Designing a minibinder against a Streptomyces NIPSNAP protein

A phenylalanine at the start of a helix marks this site on the target, a NIPSNAP family protein from Streptomyces. Two helices of an 86-residue minibinder meet over its ring, while the binder's tail reaches into an aromatic pocket.

Target sequence: MITIHLTYEIDPYKLADFEEYGRRWVRLVNRFGGTHHGYFLPGEGDSDIAYALFSFGSFAEYERYRNASFEDPECQAAFELARTTRCIRRHERRFLKPLDAGM

Starting binder: GYIEAFREMKEIFLADAKKKGASPEVIKYIEDHYDNLIKNYNGTIDLSALAEFIETLEKKFGMDISLKTAQAYMNIMDDLQGSHPH

Co-folded model of the target and the binder:
Amino acid sequence: MITIHLTYEIDPYKLADFEEYGRRWVRLVNRFGGTHHGYFLPGEGDSDIAYALFSFGSFAEYERYRNASFEDPECQAAFELARTTRCIRRHERRFLKPLDAGM
Amino acid sequence: GYIEAFREMKEIFLADAKKKGASPEVIKYIEDHYDNLIKNYNGTIDLSALAEFIETLEKKFGMDISLKTAQAYMNIMDDLQGSHPH
Repeated sequence: MITIHLTYEIDPYKLADFEEYGRRWVRLVNRFGGTHHGYFLPGEGDSDIAYALFSFGSFAEYERYRNASFEDPECQAAFELARTTRCIRRHERRFLKPLDAGM
Repeated sequence: GYIEAFREMKEIFLADAKKKGASPEVIKYIEDHYDNLIKNYNGTIDLSALAEFIETLEKKFGMDISLKTAQAYMNIMDDLQGSHPH
């Protein structure tokens, strides 16, 4: 099990576009066999920082997901949404080891 | 480009395997995989072959690929494919 942690710097004037981007990726990650744990949008504090977390059963499963996503029409549409709106200014991706708490 | 990326990937996976005390069979598998990719590179890559390599390490050889290796590999792939936050 591997967990992907994304930190986003977003354009706060394009928060609605980012929300749509996040709704699509929750569904898309789940469709590709991942488990999406949710998007976390700016609340109180920084106005332009958001987070997302999702998991795959292995690194190979994550890599298969990434490669397949580049040819998937729904993933391509989500990439295009981010490109045309410029709602995401930059991102960082980290890999985490999930804590097995008996869930 | 891809040839330089394959050399970097080779070193990353070899370092991880050696730190784990991997058998000579695993070391040779990693070396052969990337040496063949470099030798046969024709301007395109077979993305399924890249994923099969990782799965073989994990499933056939039981190698628990470190998160440091996963991060470094994906940084290289971002340079080749574009950095998309997914």

Every structure and outcome here is computed, not measured. Each step mutates the parent sequence, the best binder so far, and its mutations carry forward only if it ranks higher.

1. What does I54L+Q71N+H86Q do? Result: it ranks higher and becomes the parent sequence. L54 keeps isoleucine's contacts, while the shorter N71 loses a hydrogen bond to the backbone of target R93. Q86 trades histidine's hydrogen bonds to target R66 and S69 for bonds from its own backbone to Y8 and Y39. The tail may sit better, but no mutation can be credited alone.

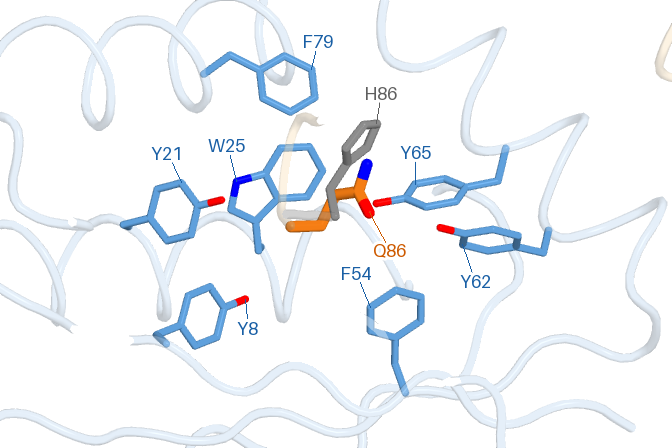
H86Q near target Y8, W25 and Y65, with the old side chain gray, the new one orange and target residues blue. Throughout, dashed lines are the polar contacts of just the one model drawn; only those that persist from model to model count as bonds in the text.

2. How does L54W+P85E+Q86Y fare? Result: it ranks lower. W54 adds a hydrogen bond to target E63, E85 touches target I88, and Y86 reaches target F79. These gains do not explain the drop, though losing proline's rigidity could matter.

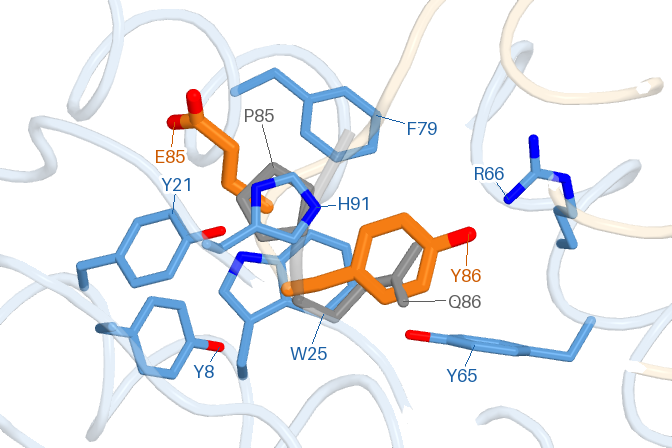
Q86Y and P85E with target Y8, Y21, W25 and H91.

3. What follows from E58I alone? Result: binding is far less likely, by the model. Glutamate hydrogen-bonds to target S58 and the backbone of F59 and A60, whereas isoleucine only grazes this spot. The carboxylate probably caps the free backbone NH groups at the start of the target helix, which a hydrocarbon cannot do.

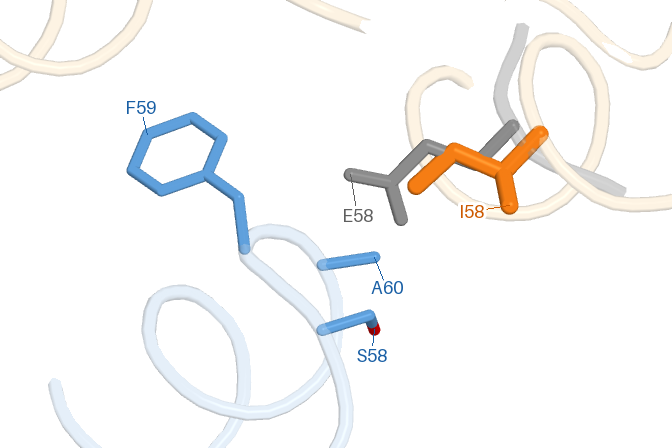
E58I beside target S58, F59 and A60.

4. Where does L67A+N71Q+Q86H land? Result: it ranks lower than the parent sequence. Leucine covers target I2, F95, L96 and K97, but alanine reaches only F95. That lost packing plausibly outweighs the hydrogen bonds that Q71 makes to the target backbone and H86 to target Y65.

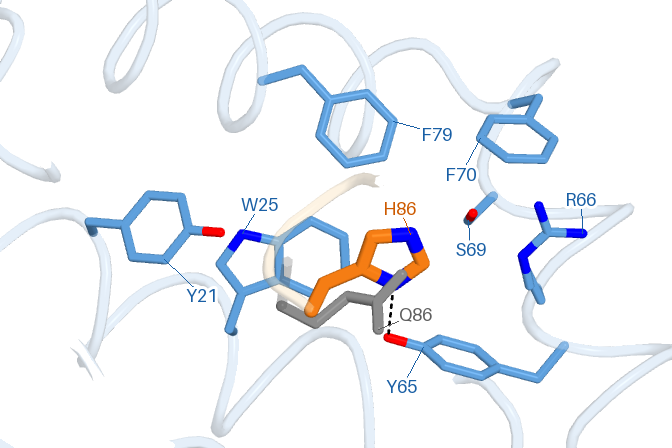
Q86H among target W25, Y65, R66 and F79.

5. What about I45L+E52D+A70F? Result: the design is more likely to bind, by the model, and all three mutations carry forward. Where alanine touches only target F59, the new ring also meets I2, Y62 and F95. D52 forms a salt bridge with target R64, which E52 hardly contacts, and position 45 stays off the interface. Either the packing or the charge pair could be responsible.

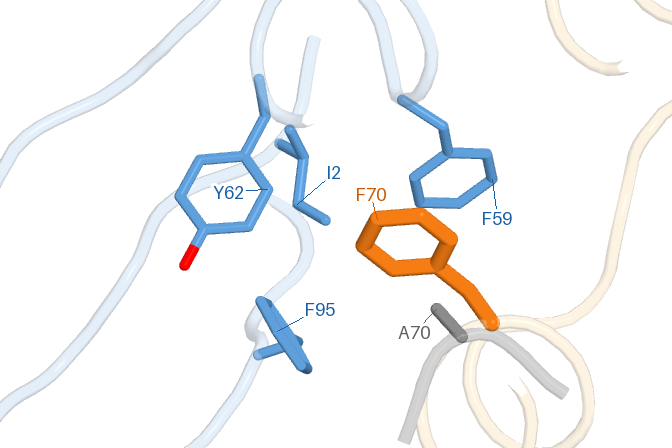
A70F with target I2, F59, Y62 and F95.

6. How does D64Y+F70W+Q81D compare? Result: it ranks far lower. Binder W70 and L67 both lose target I2, suggesting that tryptophan fits poorly. D81 gains a salt bridge to target R66 but gives up glutamine's hold on target N67 and F70. Binder position 64 makes no lasting contact either way.

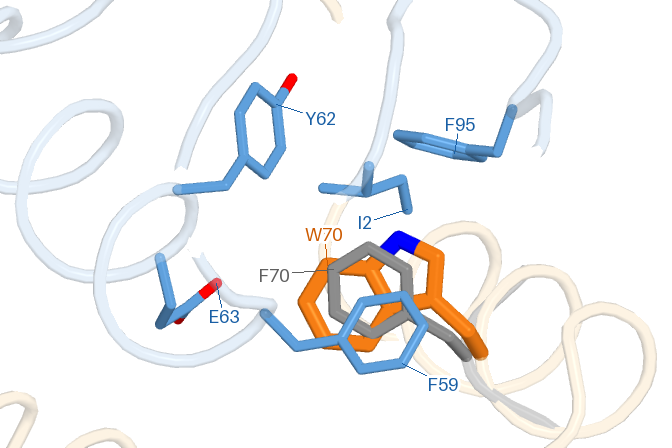
F70W near target I2, F59, Y62 and F95.

7. What happens with S83T+H84F+Q86K in the tail? Result: the ranking is about level, so the parent sequence stays. T83 loses serine's hydrogen bond to target H91, but the backbone of F84 supplies one, perhaps compensating. K86 still lies against target W25, Y65 and F79, though without glutamine's backbone bonds.

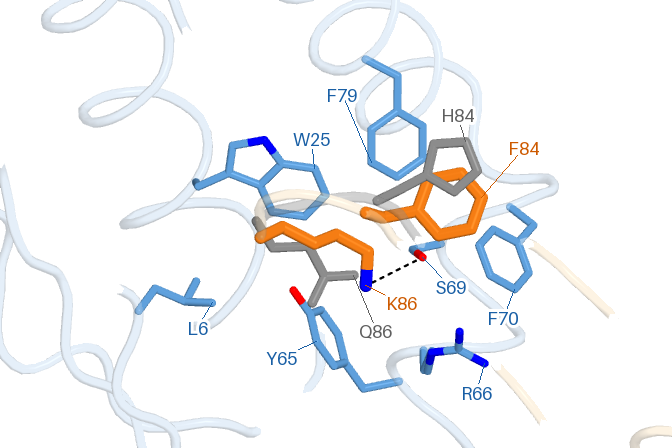
Q86K and H84F with target W25, Y65, F70 and F79.

8. And S48K by itself? Result: it ranks higher, giving a new parent sequence. Neither serine nor lysine touches the target consistently, so the contacts leave this gain unexplained.

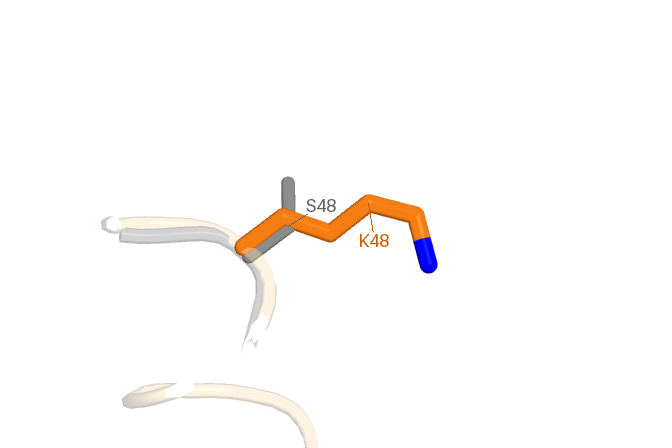
S48K, with no target residue close enough to draw.

9. What comes of L54F+F70W+Q86F? Result: by the model, it is less likely to bind. F54 gains target F59, but W70 again loses target I2, and F86 lacks the backbone bonds to target Y8, Y21 and Y39. Binder D78 also loses its salt bridge to target R66. Extra aromatic bulk seems a poor exchange for these contacts.

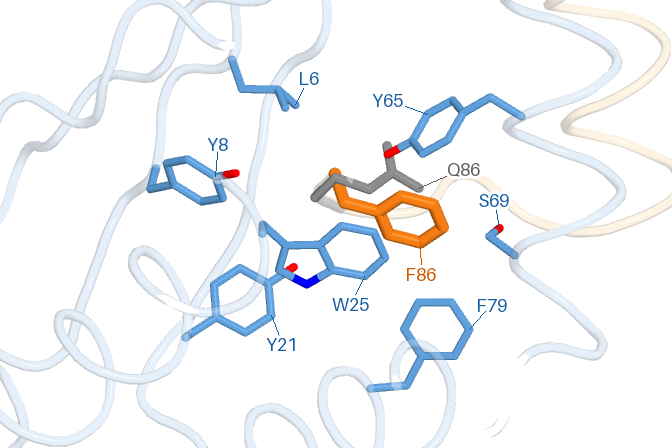
Q86F among target Y8, Y21, W25 and Y65.

10. How does F70A+N71Q+D79E rank? Result: about the same, and it is not kept. A70 retains only target F59, Q71 stays on target F95, and binder position 79 remains out of contact. Binder Y73 now reaches target F59, which may offset the missing ring.

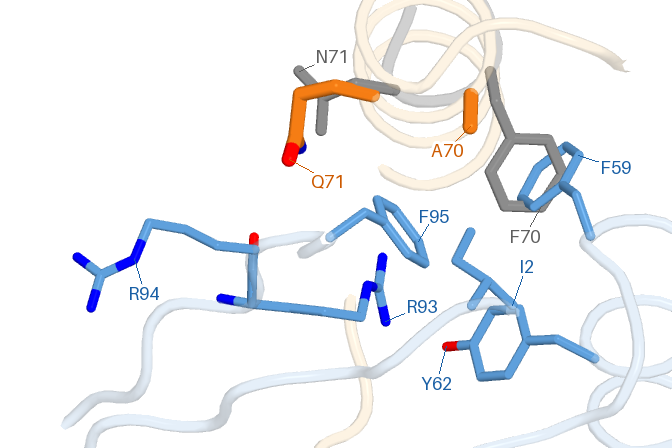
F70A and N71Q with target F59, Y62, R93 and F95.

11. What is the effect of E55R+L67F+Y73F? Result: the design ranks much lower. R55 replaces a salt bridge to target R64 with a like charge, and binder D52 loses its bridge too. F73 lacks the hydroxyl that bonds to target E63, while F67 keeps leucine's partners. Repulsion and the lost polar contacts are the likeliest causes.

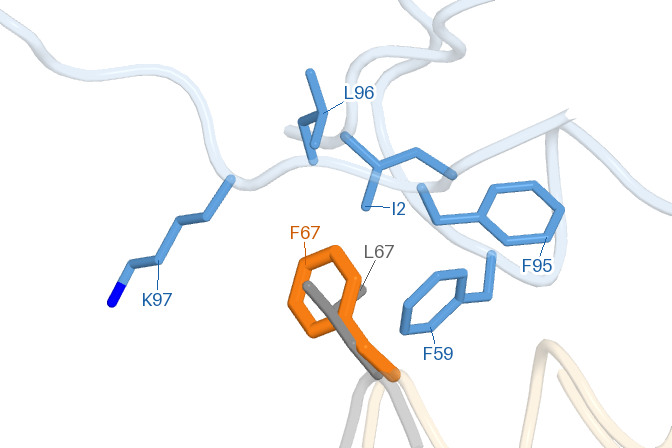
L67F against target I2, F59, F95, L96 and K97.

12. Where does D52E+L67P+Q86H stand? Result: it ranks lower. E52 loses the bridge to target R64, and H86 loses glutamine's backbone bonds. P67 lets go of target I2 and L96, so thinner hydrophobic packing may contribute too.

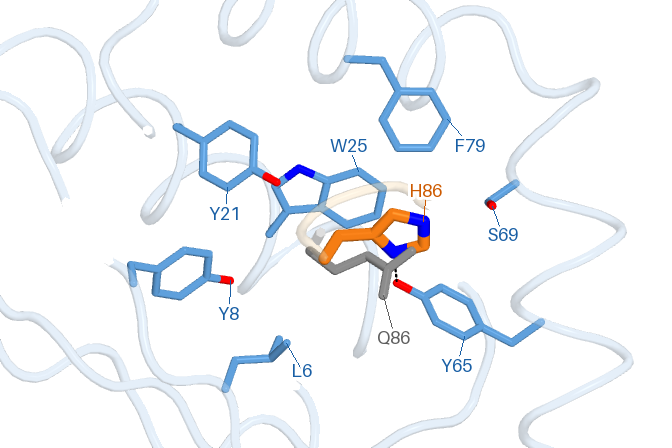
Q86H near target Y8, W25, Y65 and F79.

13. What if the combination is D52E+F70A+Q86H? Result: the model makes binding less likely. E52 leaves target R64, A70 touches only target F59, and H86 keeps a backbone bond to target Y8 but not to Y21 or Y39. Since F70A is tolerated in step 10, suspicion falls on the other two mutations.

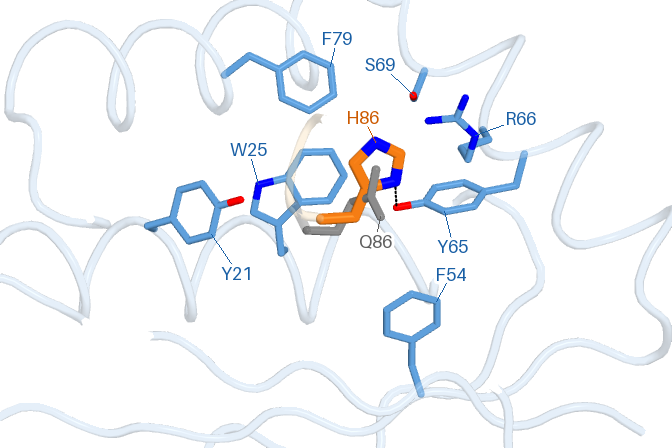
Q86H with target W25, Y65, R66 and F79.

14. What does T44K+F70A+N71Q bring? Result: the rank hardly moves, and the parent sequence stands. Binder position 44 is off the interface before and after, and Q71 keeps target F95. As the ring's packing disappears, binder Y73 again meets target F59 and binder E58 bonds to target S58, possibly making up the difference.

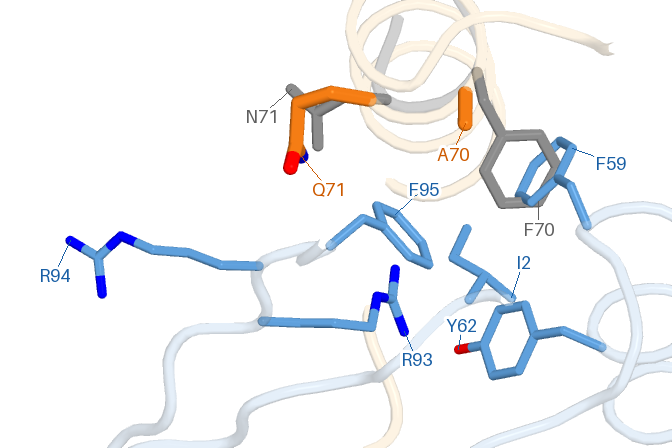
F70A and N71Q beside target I2, F59, Y62 and F95.

15. How does the binder respond to E55Q+M77E+P85Q? Result: it is far less likely to bind, by the model. In the parent sequence, E55 pairs with target R64, M77 brushes target E63 and R66, and P85 contacts target Y21 and H91. The mutant cannot be placed reliably on the target, so blaming the lost charge pair, or anything else, is conjecture.

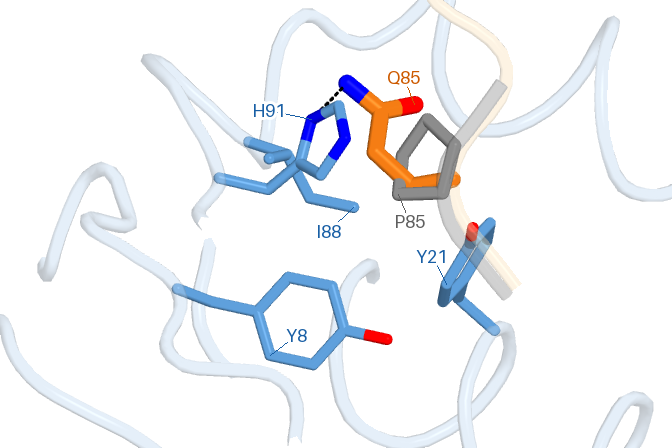
P85Q with target Y8, Y21, I88 and H91.

16. What do we get from L47F+E55I+L67R? Result: it ranks far lower. F47 keeps leucine's contact with target N67. I55 touches target R64 but cannot pair with its charge, and binder D52 loses its bridge as well. R67 brings a charge to a largely hydrophobic patch and loses target I2 and L96. Both regions probably suffer.

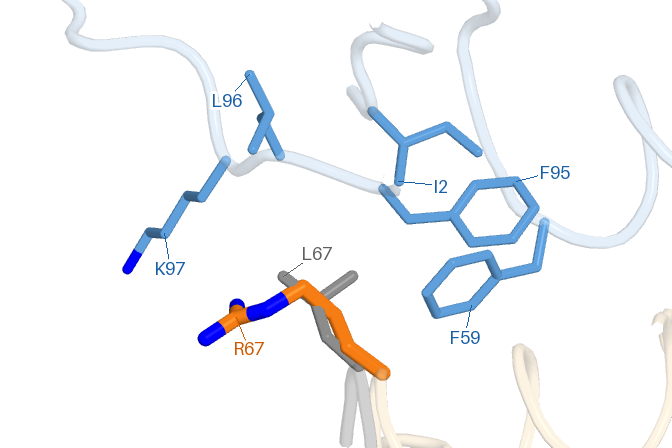
L67R near target I2, F59, F95, L96 and K97.

17. How about A51R+L54Y+N75K? Result: predicted binding becomes much less likely. R51 puts a positive charge beside target R64, where alanine simply packs. Binder D52 loses its salt bridge, and binder E58 its bond to the backbone of target F59. Y54 and K75 keep their predecessors' contacts, making R51 the leading suspect.

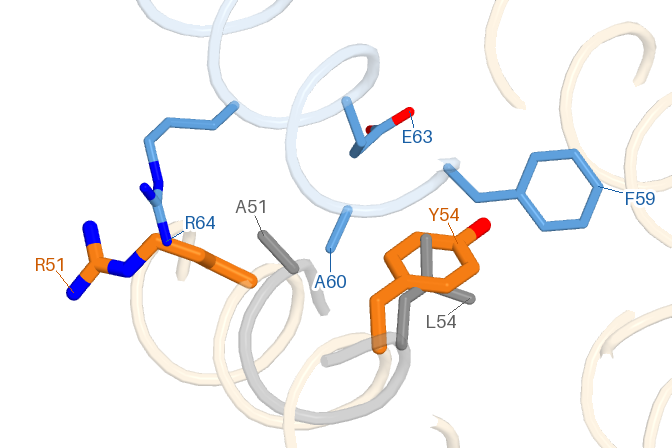
L54Y and A51R with target F59, A60, E63 and R64.

18. What does N71F do on its own? Result: it ranks lower. Both side chains rest on target F95, and binder M74 even gains target R93, so the contacts offer no clear reason.

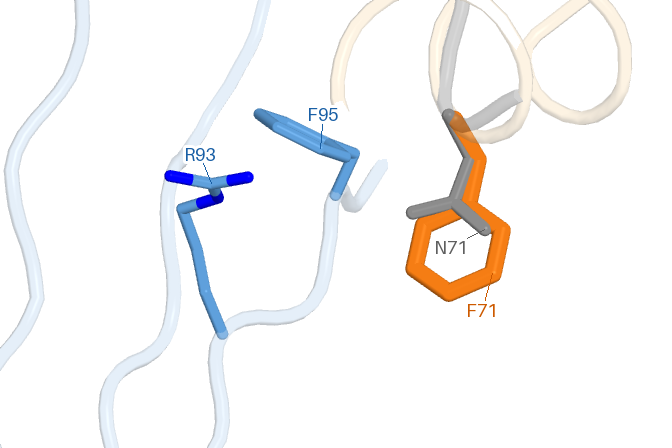
N71F beside target R93 and F95.

19. Where does F70A+N71Q+N75R come out? Result: it ranks roughly even with the parent sequence and is not adopted. A70 loses target I2 and Y62, while Q71 gains a hydrogen bond to the backbone of target R93, perhaps balancing the loss. R75 lacks even asparagine's faint contact with that arginine.

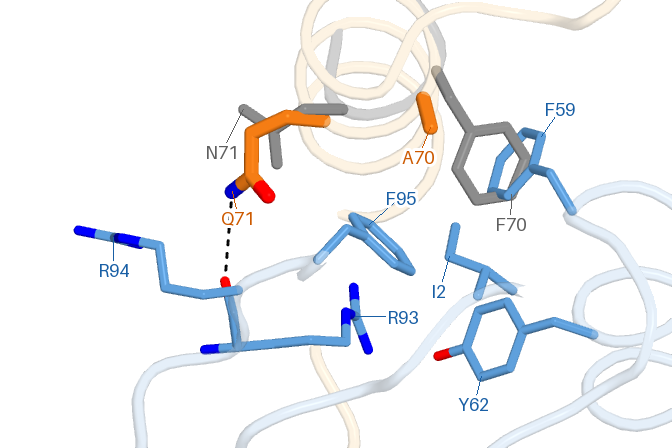
F70A and N71Q near target I2, F59, R93 and F95.

The best design comes from step 8 and carries I45L+S48K+E52D+I54L+A70F+Q71N+H86Q. It ranks far higher than the start, and its interface is predicted with confidence.

Final binder: GYIEAFREMKEIFLADAKKKGASPEVIKYIEDHYDNLIKNYNGTLDLKALADFLETLEKKFGMDISLKTFNAYMNIMDDLQGSHPQ

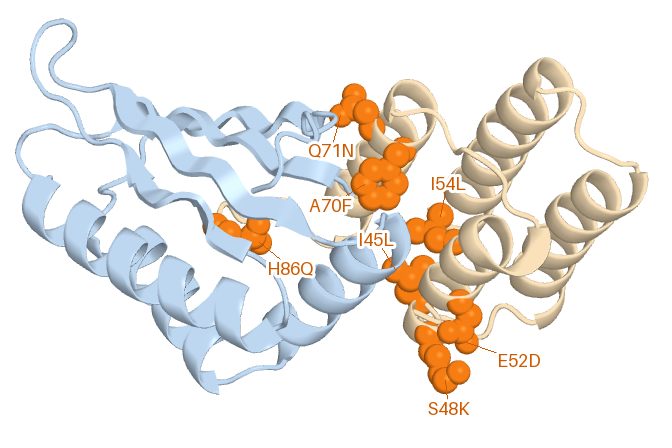
The final complex, with the target pale blue, the binder pale orange and side chains that differ from the start as orange spheres.

What, then, does this target want? The predictions favor glutamate at binder position 58, bonding to the backbone of target F59 and A60. They also favor acidic D52 and E55 facing target R64, with a small A51 alongside. The hydrophobic patch around target F59 and F95 suits binder L67 and M74. Binder position 70 takes phenylalanine, although alanine does about as well when paired with Q71.

Further along, the favored design bonds Y73 to target E63 and pairs D78 with target R66 and R93. Its tail ends in P85 and Q86, whose backbone meets the pocket's tyrosines. Binder K48 helps for no visible reason.

The predictions argue most directly against isoleucine at binder position 58 and phenylalanine at 71. From combined mutations, and so less certainly, they also disfavor positive charge beside target R64, loss of the acid at binder position 55, aromatic rings at 54 or 86, tryptophan at 70, and alanine, proline or arginine at 67.